Minibinder variants against transcriptional repressor NrdR 3

The starting design was a 92-residue minibinder that laid two helices against the transcriptional repressor NrdR 3.

Target sequence: MRCPFCGHDDTQVKDSRPTEDNSAIRRRRSCPECGSRFTTFERVQIRDLVVIKKDGGRSPFDRDKVLKSLRIALRKRPVDDEQIERIVNGIHRRLESMGENEVPSKFIGELVMEVLMDLDKVAYVRYASVYRNFREAKDFEDFLGKMVVPRLD

Starting binder: SHKLRQFIIAQMFALILLIRAIEKGDKEKAAFYKKILRALMEGYIAIREENADEPDEDADELVKINEEYLKGLDSASINDFKKLYDILKKYN

Modelled complex:
Amino acid sequence: MRCPFCGHDDTQVKDSRPTEDNSAIRRRRSCPECGSRFTTFERVQIRDLVVIKKDGGRSPFDRDKVLKSLRIALRKRPVDDEQIERIVNGIHRRLESMGENEVPSKFIGELVMEVLMDLDKVAYVRYASVYRNFREAKDFEDFLGKMVVPRLD
Amino acid sequence: SHKLRQFIIAQMFALILLIRAIEKGDKEKAAFYKKILRALMEGYIAIREENADEPDEDADELVKINEEYLKGLDSASINDFKKLYDILKKYN
Repeated sequence: MRCPFCGHDDTQVKDSRPTEDNSAIRRRRSCPECGSRFTTFERVQIRDLVVIKKDGGRSPFDRDKVLKSLRIALRKRPVDDEQIERIVNGIHRRLESMGENEVPSKFIGELVMEVLMDLDKVAYVRYASVYRNFREAKDFEDFLGKMVVPRLD
Repeated sequence: SHKLRQFIIAQMFALILLIRAIEKGDKEKAAFYKKILRALMEGYIAIREENADEPDEDADELVKINEEYLKGLDSASINDFKKLYDILKKYN
């Protein structure tokens, strides 16, 4: 593996350990040329998953982007980081199980809202406010009415 | 950014619904829409913090406005909510 600091191609693995959730292998590497140390993560990739944006643009599925969106929506909610990680893994597995190599970004957004509706209705409203593009108060009222949410914790 | 604007638009819609509920004397709906407004104000602050590296004077001012209204939300009058709506409209 190439050193990210000096560009030397043959960095050495000094230590390999599974991550806490056992989903990846964490490796410590050292560069014999510049002496820098760095960490790499090896994860299973069953296939390349491509996200099709609204404008027709294409990008790889970015797990960290989904994770960040969930952390924002769930801020100050009684949901810890390990639960959020499990949610992201579950969404990723659902996308992979469809058998398609390409997925609309809108569909990812709908999966996230599906999960949040059951998990935390405050986070559901926050997420929907960014991704549903409400055009008038009536649309927002109709959305809130479908939630059947007389209480928000 | 686009996400910040969507939160402001959602706050404006929540304010419309809240003001209407207060005018109708519907205390249950007013309490519900006030909780929605709180959630959106807190969400705005959260998403600005995640993007704090991008300079945005309007977003920074709107965070201050959201923080101010969050402090007084439980005691705010219908006129306070109408004033907030007019403020947010200038930033949309």

On binder helix 1, K3, Q6 and F7 gathered around target V130, while F13 lay against the target's F134–E136 loop and the adjoining A137 and F140. Helix 2 covered target V125, F140 and L144 with nonpolar side chains, formed salt bridges to R126 and R75, and reached K68 and I72. All structures and outcomes here came from a prediction model and its scoring, not from an assay. Each mutant was compared with the baseline, the best design up to that point.

F13K was paired with K35S. Binder F13 had rested on the target loop, while K35 only grazed target L152. Predicted affinity was lower. K13 kept the same neighbours and hydrogen bonded to the backbone of target F134, and S35 touched L152. A charge may be costly on this partly nonpolar surface, though the two replacements were not separated.

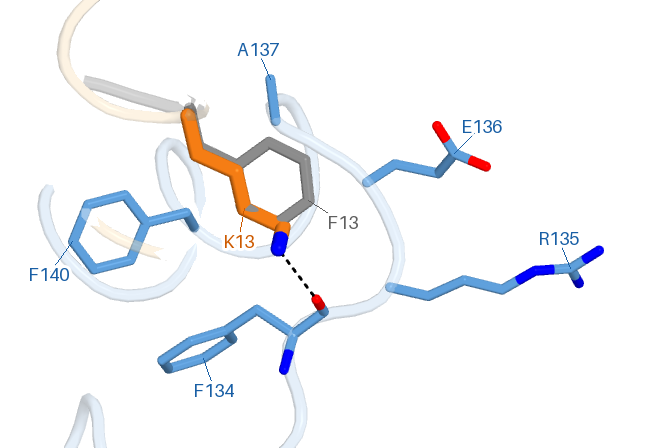
F13K beside target F134–A137 and F140, with the old side chain in gray, the new one in orange and target residues in blue. Dashes in these pictures mark polar contacts in a single prediction; the text goes by what most predictions agree on, which may be fewer bonds.

K3Y and A14F were made together. Binder K3 had leaned on target V130, and A14 had hardly reached F140. The predicted loss was large, and the mutant could not be placed reliably on the target. One or both aromatic rings may have crowded helix 1 away from it.

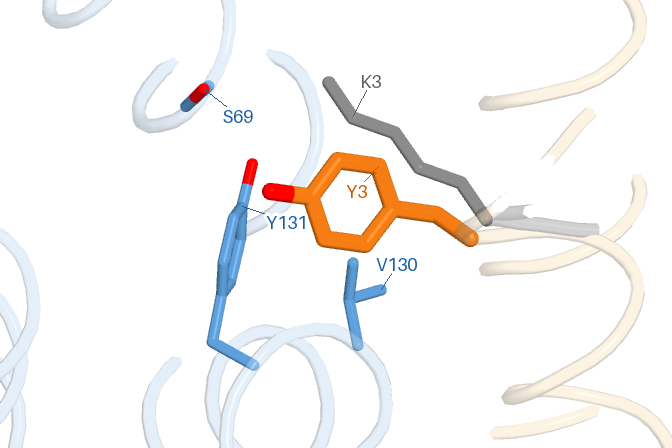
K3Y, laid onto the baseline pose, with target S69, V130 and Y131.

I36M changed a binder residue nestled among target V125, F140, L144 and L152. Predicted binding was weaker. Methionine lost F140 while keeping the others, suggesting that a flexible, unbranched chain fits this hydrophobic patch less well than one branched close to the backbone.

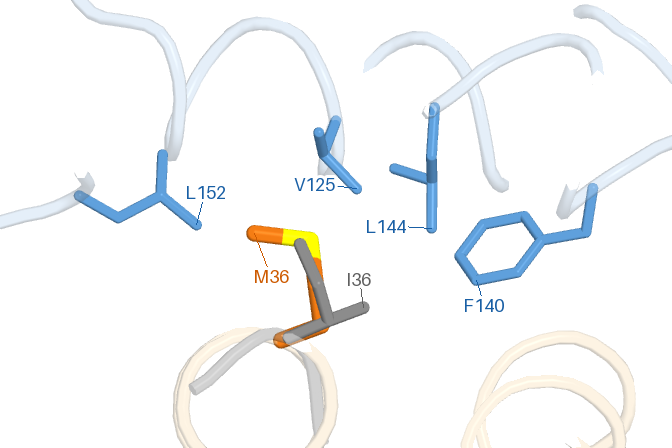
I36M among target V125, F140, L144 and L152.

F13I and K35M altered the binder's ring on the target loop and its lysine near target L152. The mutant was inferior by the score. I13 kept the ring's partners and M35 made no lasting contact, while binder I16 left target A137. Isoleucine's branch near the backbone may have shifted the helix, although K35M could have contributed.

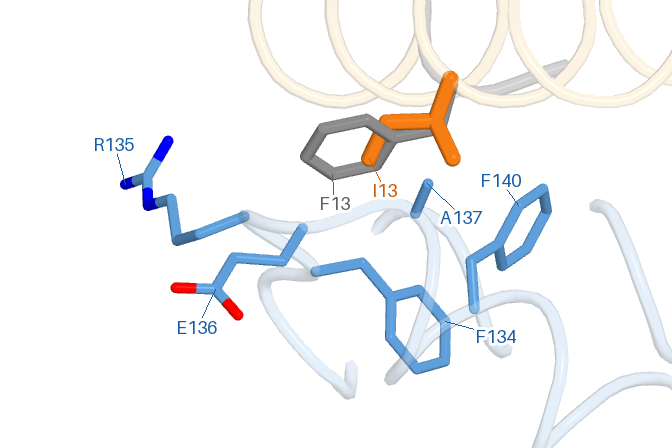
F13I against target F134–A137 and F140.

A39G came with E49D. The backbone of binder A39 had hydrogen bonded to target R126, and E49 had paired with R75. Predicted affinity was about the same, so the starting design remained the baseline. Both interactions survived, plausibly because the first needs no side chain and aspartate keeps the charge for the second.

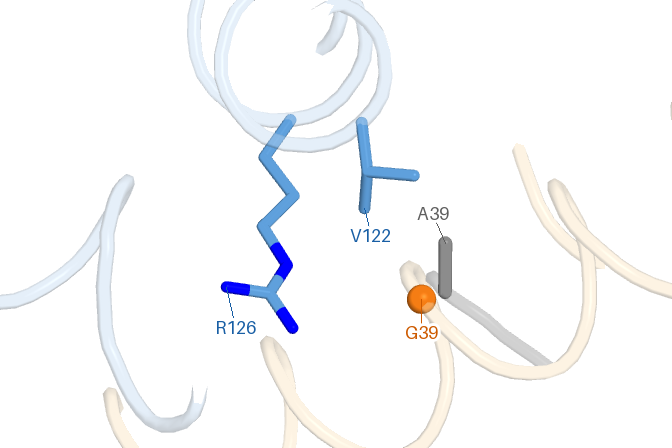
A39G near target V122 and R126.

E42Y replaced the binder glutamate that formed a salt bridge with target R126. Predicted binding hardly moved, and the replacement was not kept. The tyrosine lay against target K76 instead, so either the bridge was worth little or the new packing made up for it.

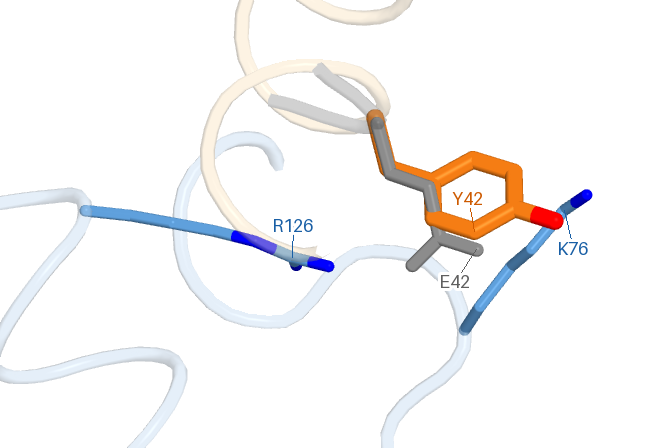
E42Y with target K76 and R126.

K3A and F13L changed the binder side chains resting on target V130 and on the loop, respectively. Predicted affinity was higher, and this mutant became the baseline. Both positions kept their partners, while binder H2 and Q6 reached target N133 and binder L40 met F140. Smaller, helix-friendly side chains may have let the binder settle closer, but neither replacement could be credited alone.

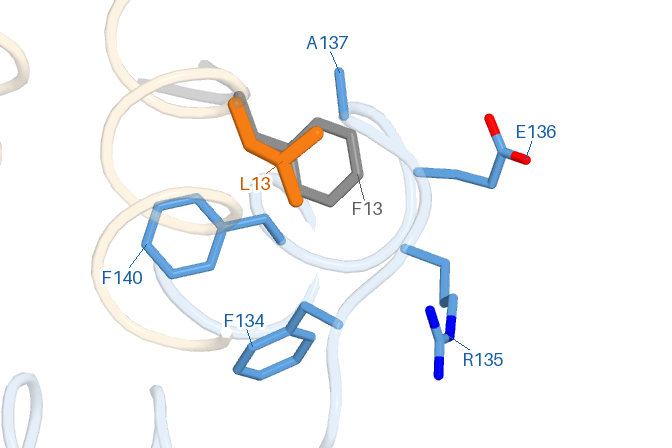
F13L against target F134–A137 and F140.

A10T enlarged a binder residue that only brushed target S129 and F140. It scored about level with the baseline and was set aside. Threonine made fuller contact with both, but binder L40 lost F140, so one contact may simply have been traded for another.

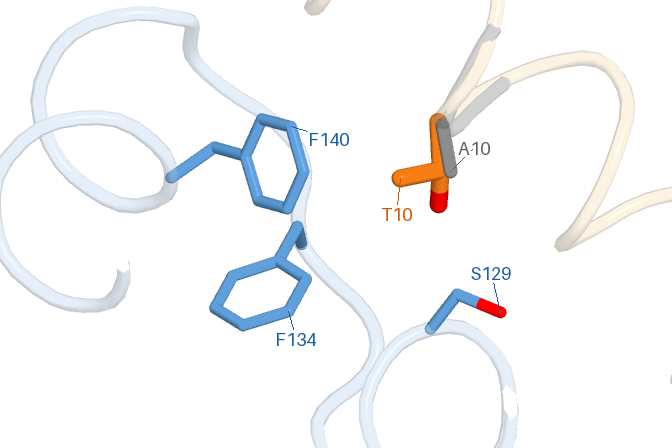
A10T near target S129, F134 and F140.

Q6L was combined with I36L. Binder Q6 had touched target V130 and N133, and I36 sat in the hydrophobic patch around F140. The pair was expected to reduce affinity sharply, and no dependable bound arrangement emerged. Leucine's different branching at 36 or the loss of a polar group at 6 could be responsible, but there were no reliable contacts to decide between them.

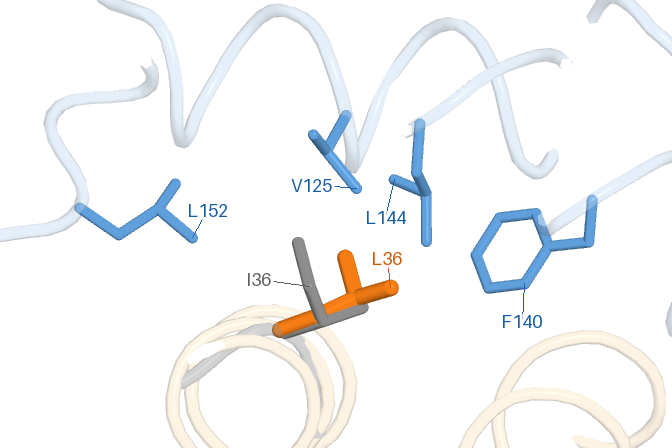
I36L, laid onto the baseline pose, with target V125, F140, L144 and L152.

F7L and I36V trimmed the binder's ring on target R126 and V130 and its isoleucine in the hydrophobic patch. Predicted binding was essentially unchanged, and the baseline stood. L7 retained target V130, and V36 retained F140 and L144. Valine shares isoleucine's beta branch, which may explain why it was tolerated when the methionine and leucine mutants fared poorly.

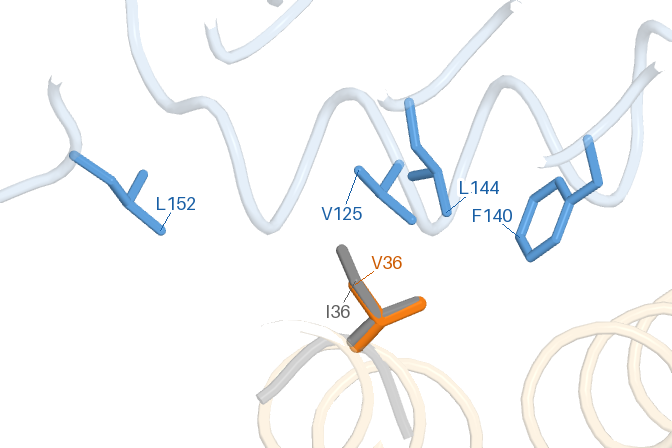
I36V among target V125, F140, L144 and L152.

L17M was made with F32D. Binder L17 had touched target A137 and E141, while F32 covered L144, P150 and L152. Predicted affinity was far lower. M17 lay against target F140 and E141, and D32 had no persistent partner. Binder Y33 gave up L144 for a hydrogen bond to E141. A carboxylate beside the hydrophobic patch was a likely cost, though L17M may have shared the blame.

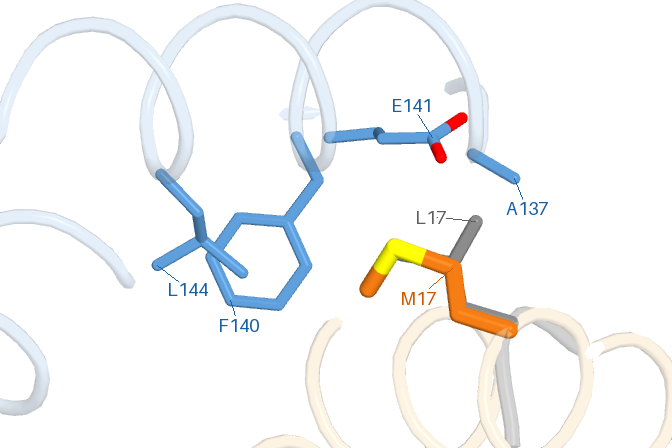
L17M with target A137, F140, E141 and L144.

I47A shortened a binder side chain that rested on target I72. The result was a predicted gain, and it joined K3A and F13L in the baseline. Alanine still touched I72, binder E50 reached target R71, and binder H2 hydrogen bonded to the backbone of V130. Removing bulk probably allowed closer seating, perhaps helped by alanine's preference for helices.

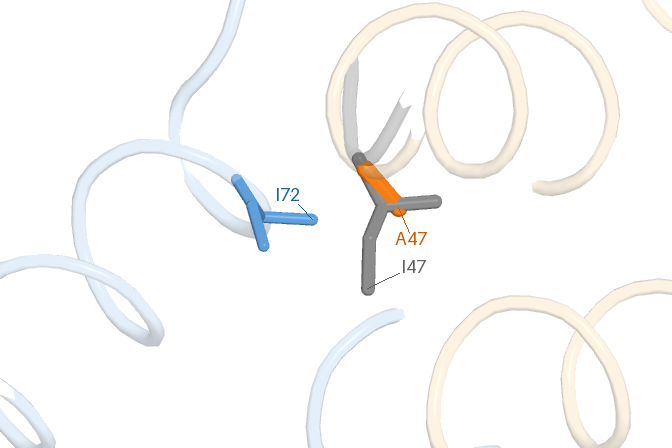
I47A beside target I72.

F32V and E49D changed the binder's ring on target L144 and L152 and its acid paired with R75. There was no clear predicted gain or loss, and neither was carried forward. D49 kept the salt bridge, while V32 fell out of regular contact. The ring thus seemed dispensable, so the earlier loss with F32D more likely reflected its charge or the accompanying L17M.

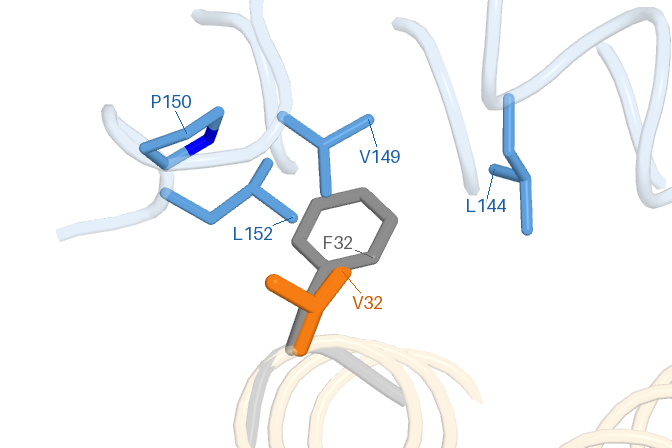
F32V near target L144, V149, P150 and L152.

Q6T was paired with L13I. Binder Q6 had lain against target V130 and N133, and L13 against the loop, A137 and F140. Predicted binding weakened. Those contacts persisted, but binder H2 lost its bond to the V130 backbone, and binder I16 again left A137. That departure in both I13 mutants hinted that beta branching at 13 disturbs the helix's seating, although threonine may also have mattered.

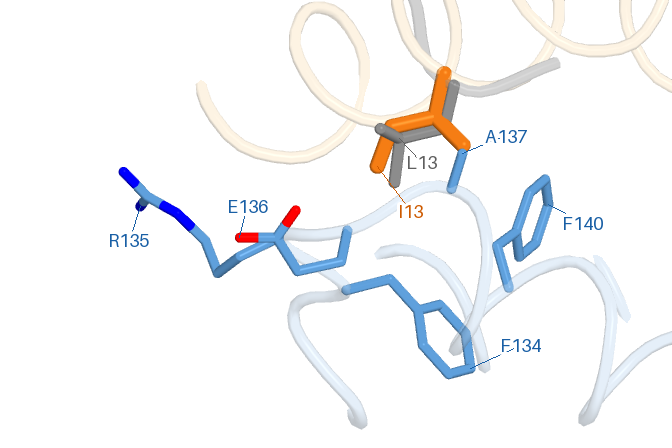
L13I against target F134–A137 and F140.

N51D put a charge on a binder residue that hydrogen bonded to target K68. Predicted affinity stayed about level, and the baseline was retained. The hydrogen bond became a salt bridge, whose benefit may have been offset by the cost of stripping water from the charges.

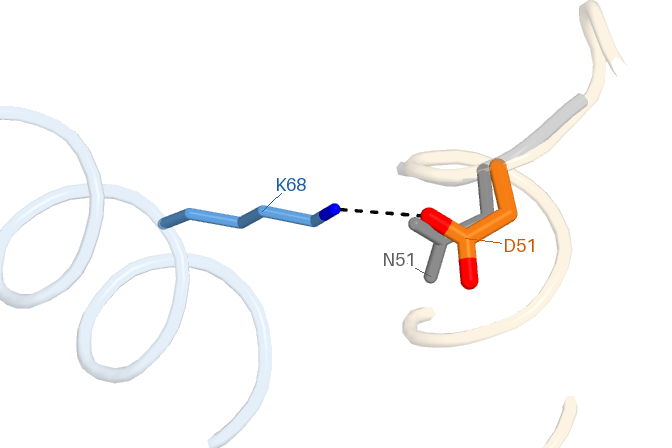
N51D beside target K68.

The best design overall carried K3A, F13L and I47A. It was far superior to the start by the score, and its interface was predicted with confidence.

Final binder: SHALRQFIIAQMLALILLIRAIEKGDKEKAAFYKKILRALMEGYIAAREENADEPDEDADELVKINEEYLKGLDSASINDFKKLYDILKKYN

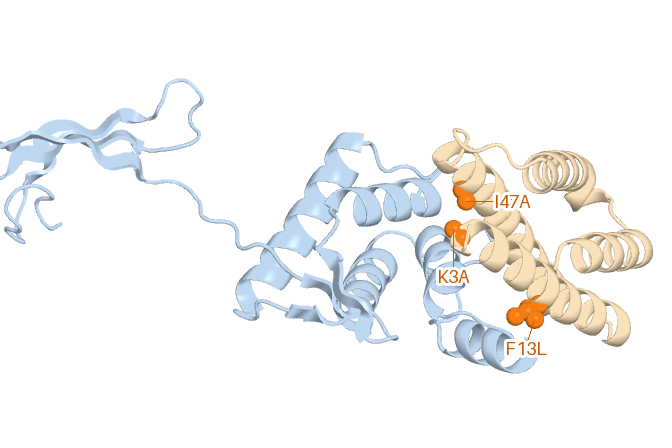
The final complex, with the target in pale blue, the binder in pale orange and the side chains of K3A, F13L and I47A as orange spheres.

The predictions favored a binder with compact nonpolar side chains at the centre of its interface. Binder position 13, on the target's F134–E136 loop and F140, did best as leucine, together with alanine at 3 against target V130. Binder position 36 suited beta-branched isoleucine or valine against target F140 and L144, and position 47 suited alanine against target I72, the only gain traced to a single replacement. Around these, binder H2 and Q6 supplied polar groups near target N133, while positions 42, 49 and 51 faced basic target residues and tolerated the changes tried.

The predictions disfavored methionine at binder position 36. On the evidence of paired replacements only, they also argued against lysine or isoleucine at 13, aromatic rings at 3 and 14, leucines at 6 and 36, threonine at 6, and aspartate at 32 with methionine at 17.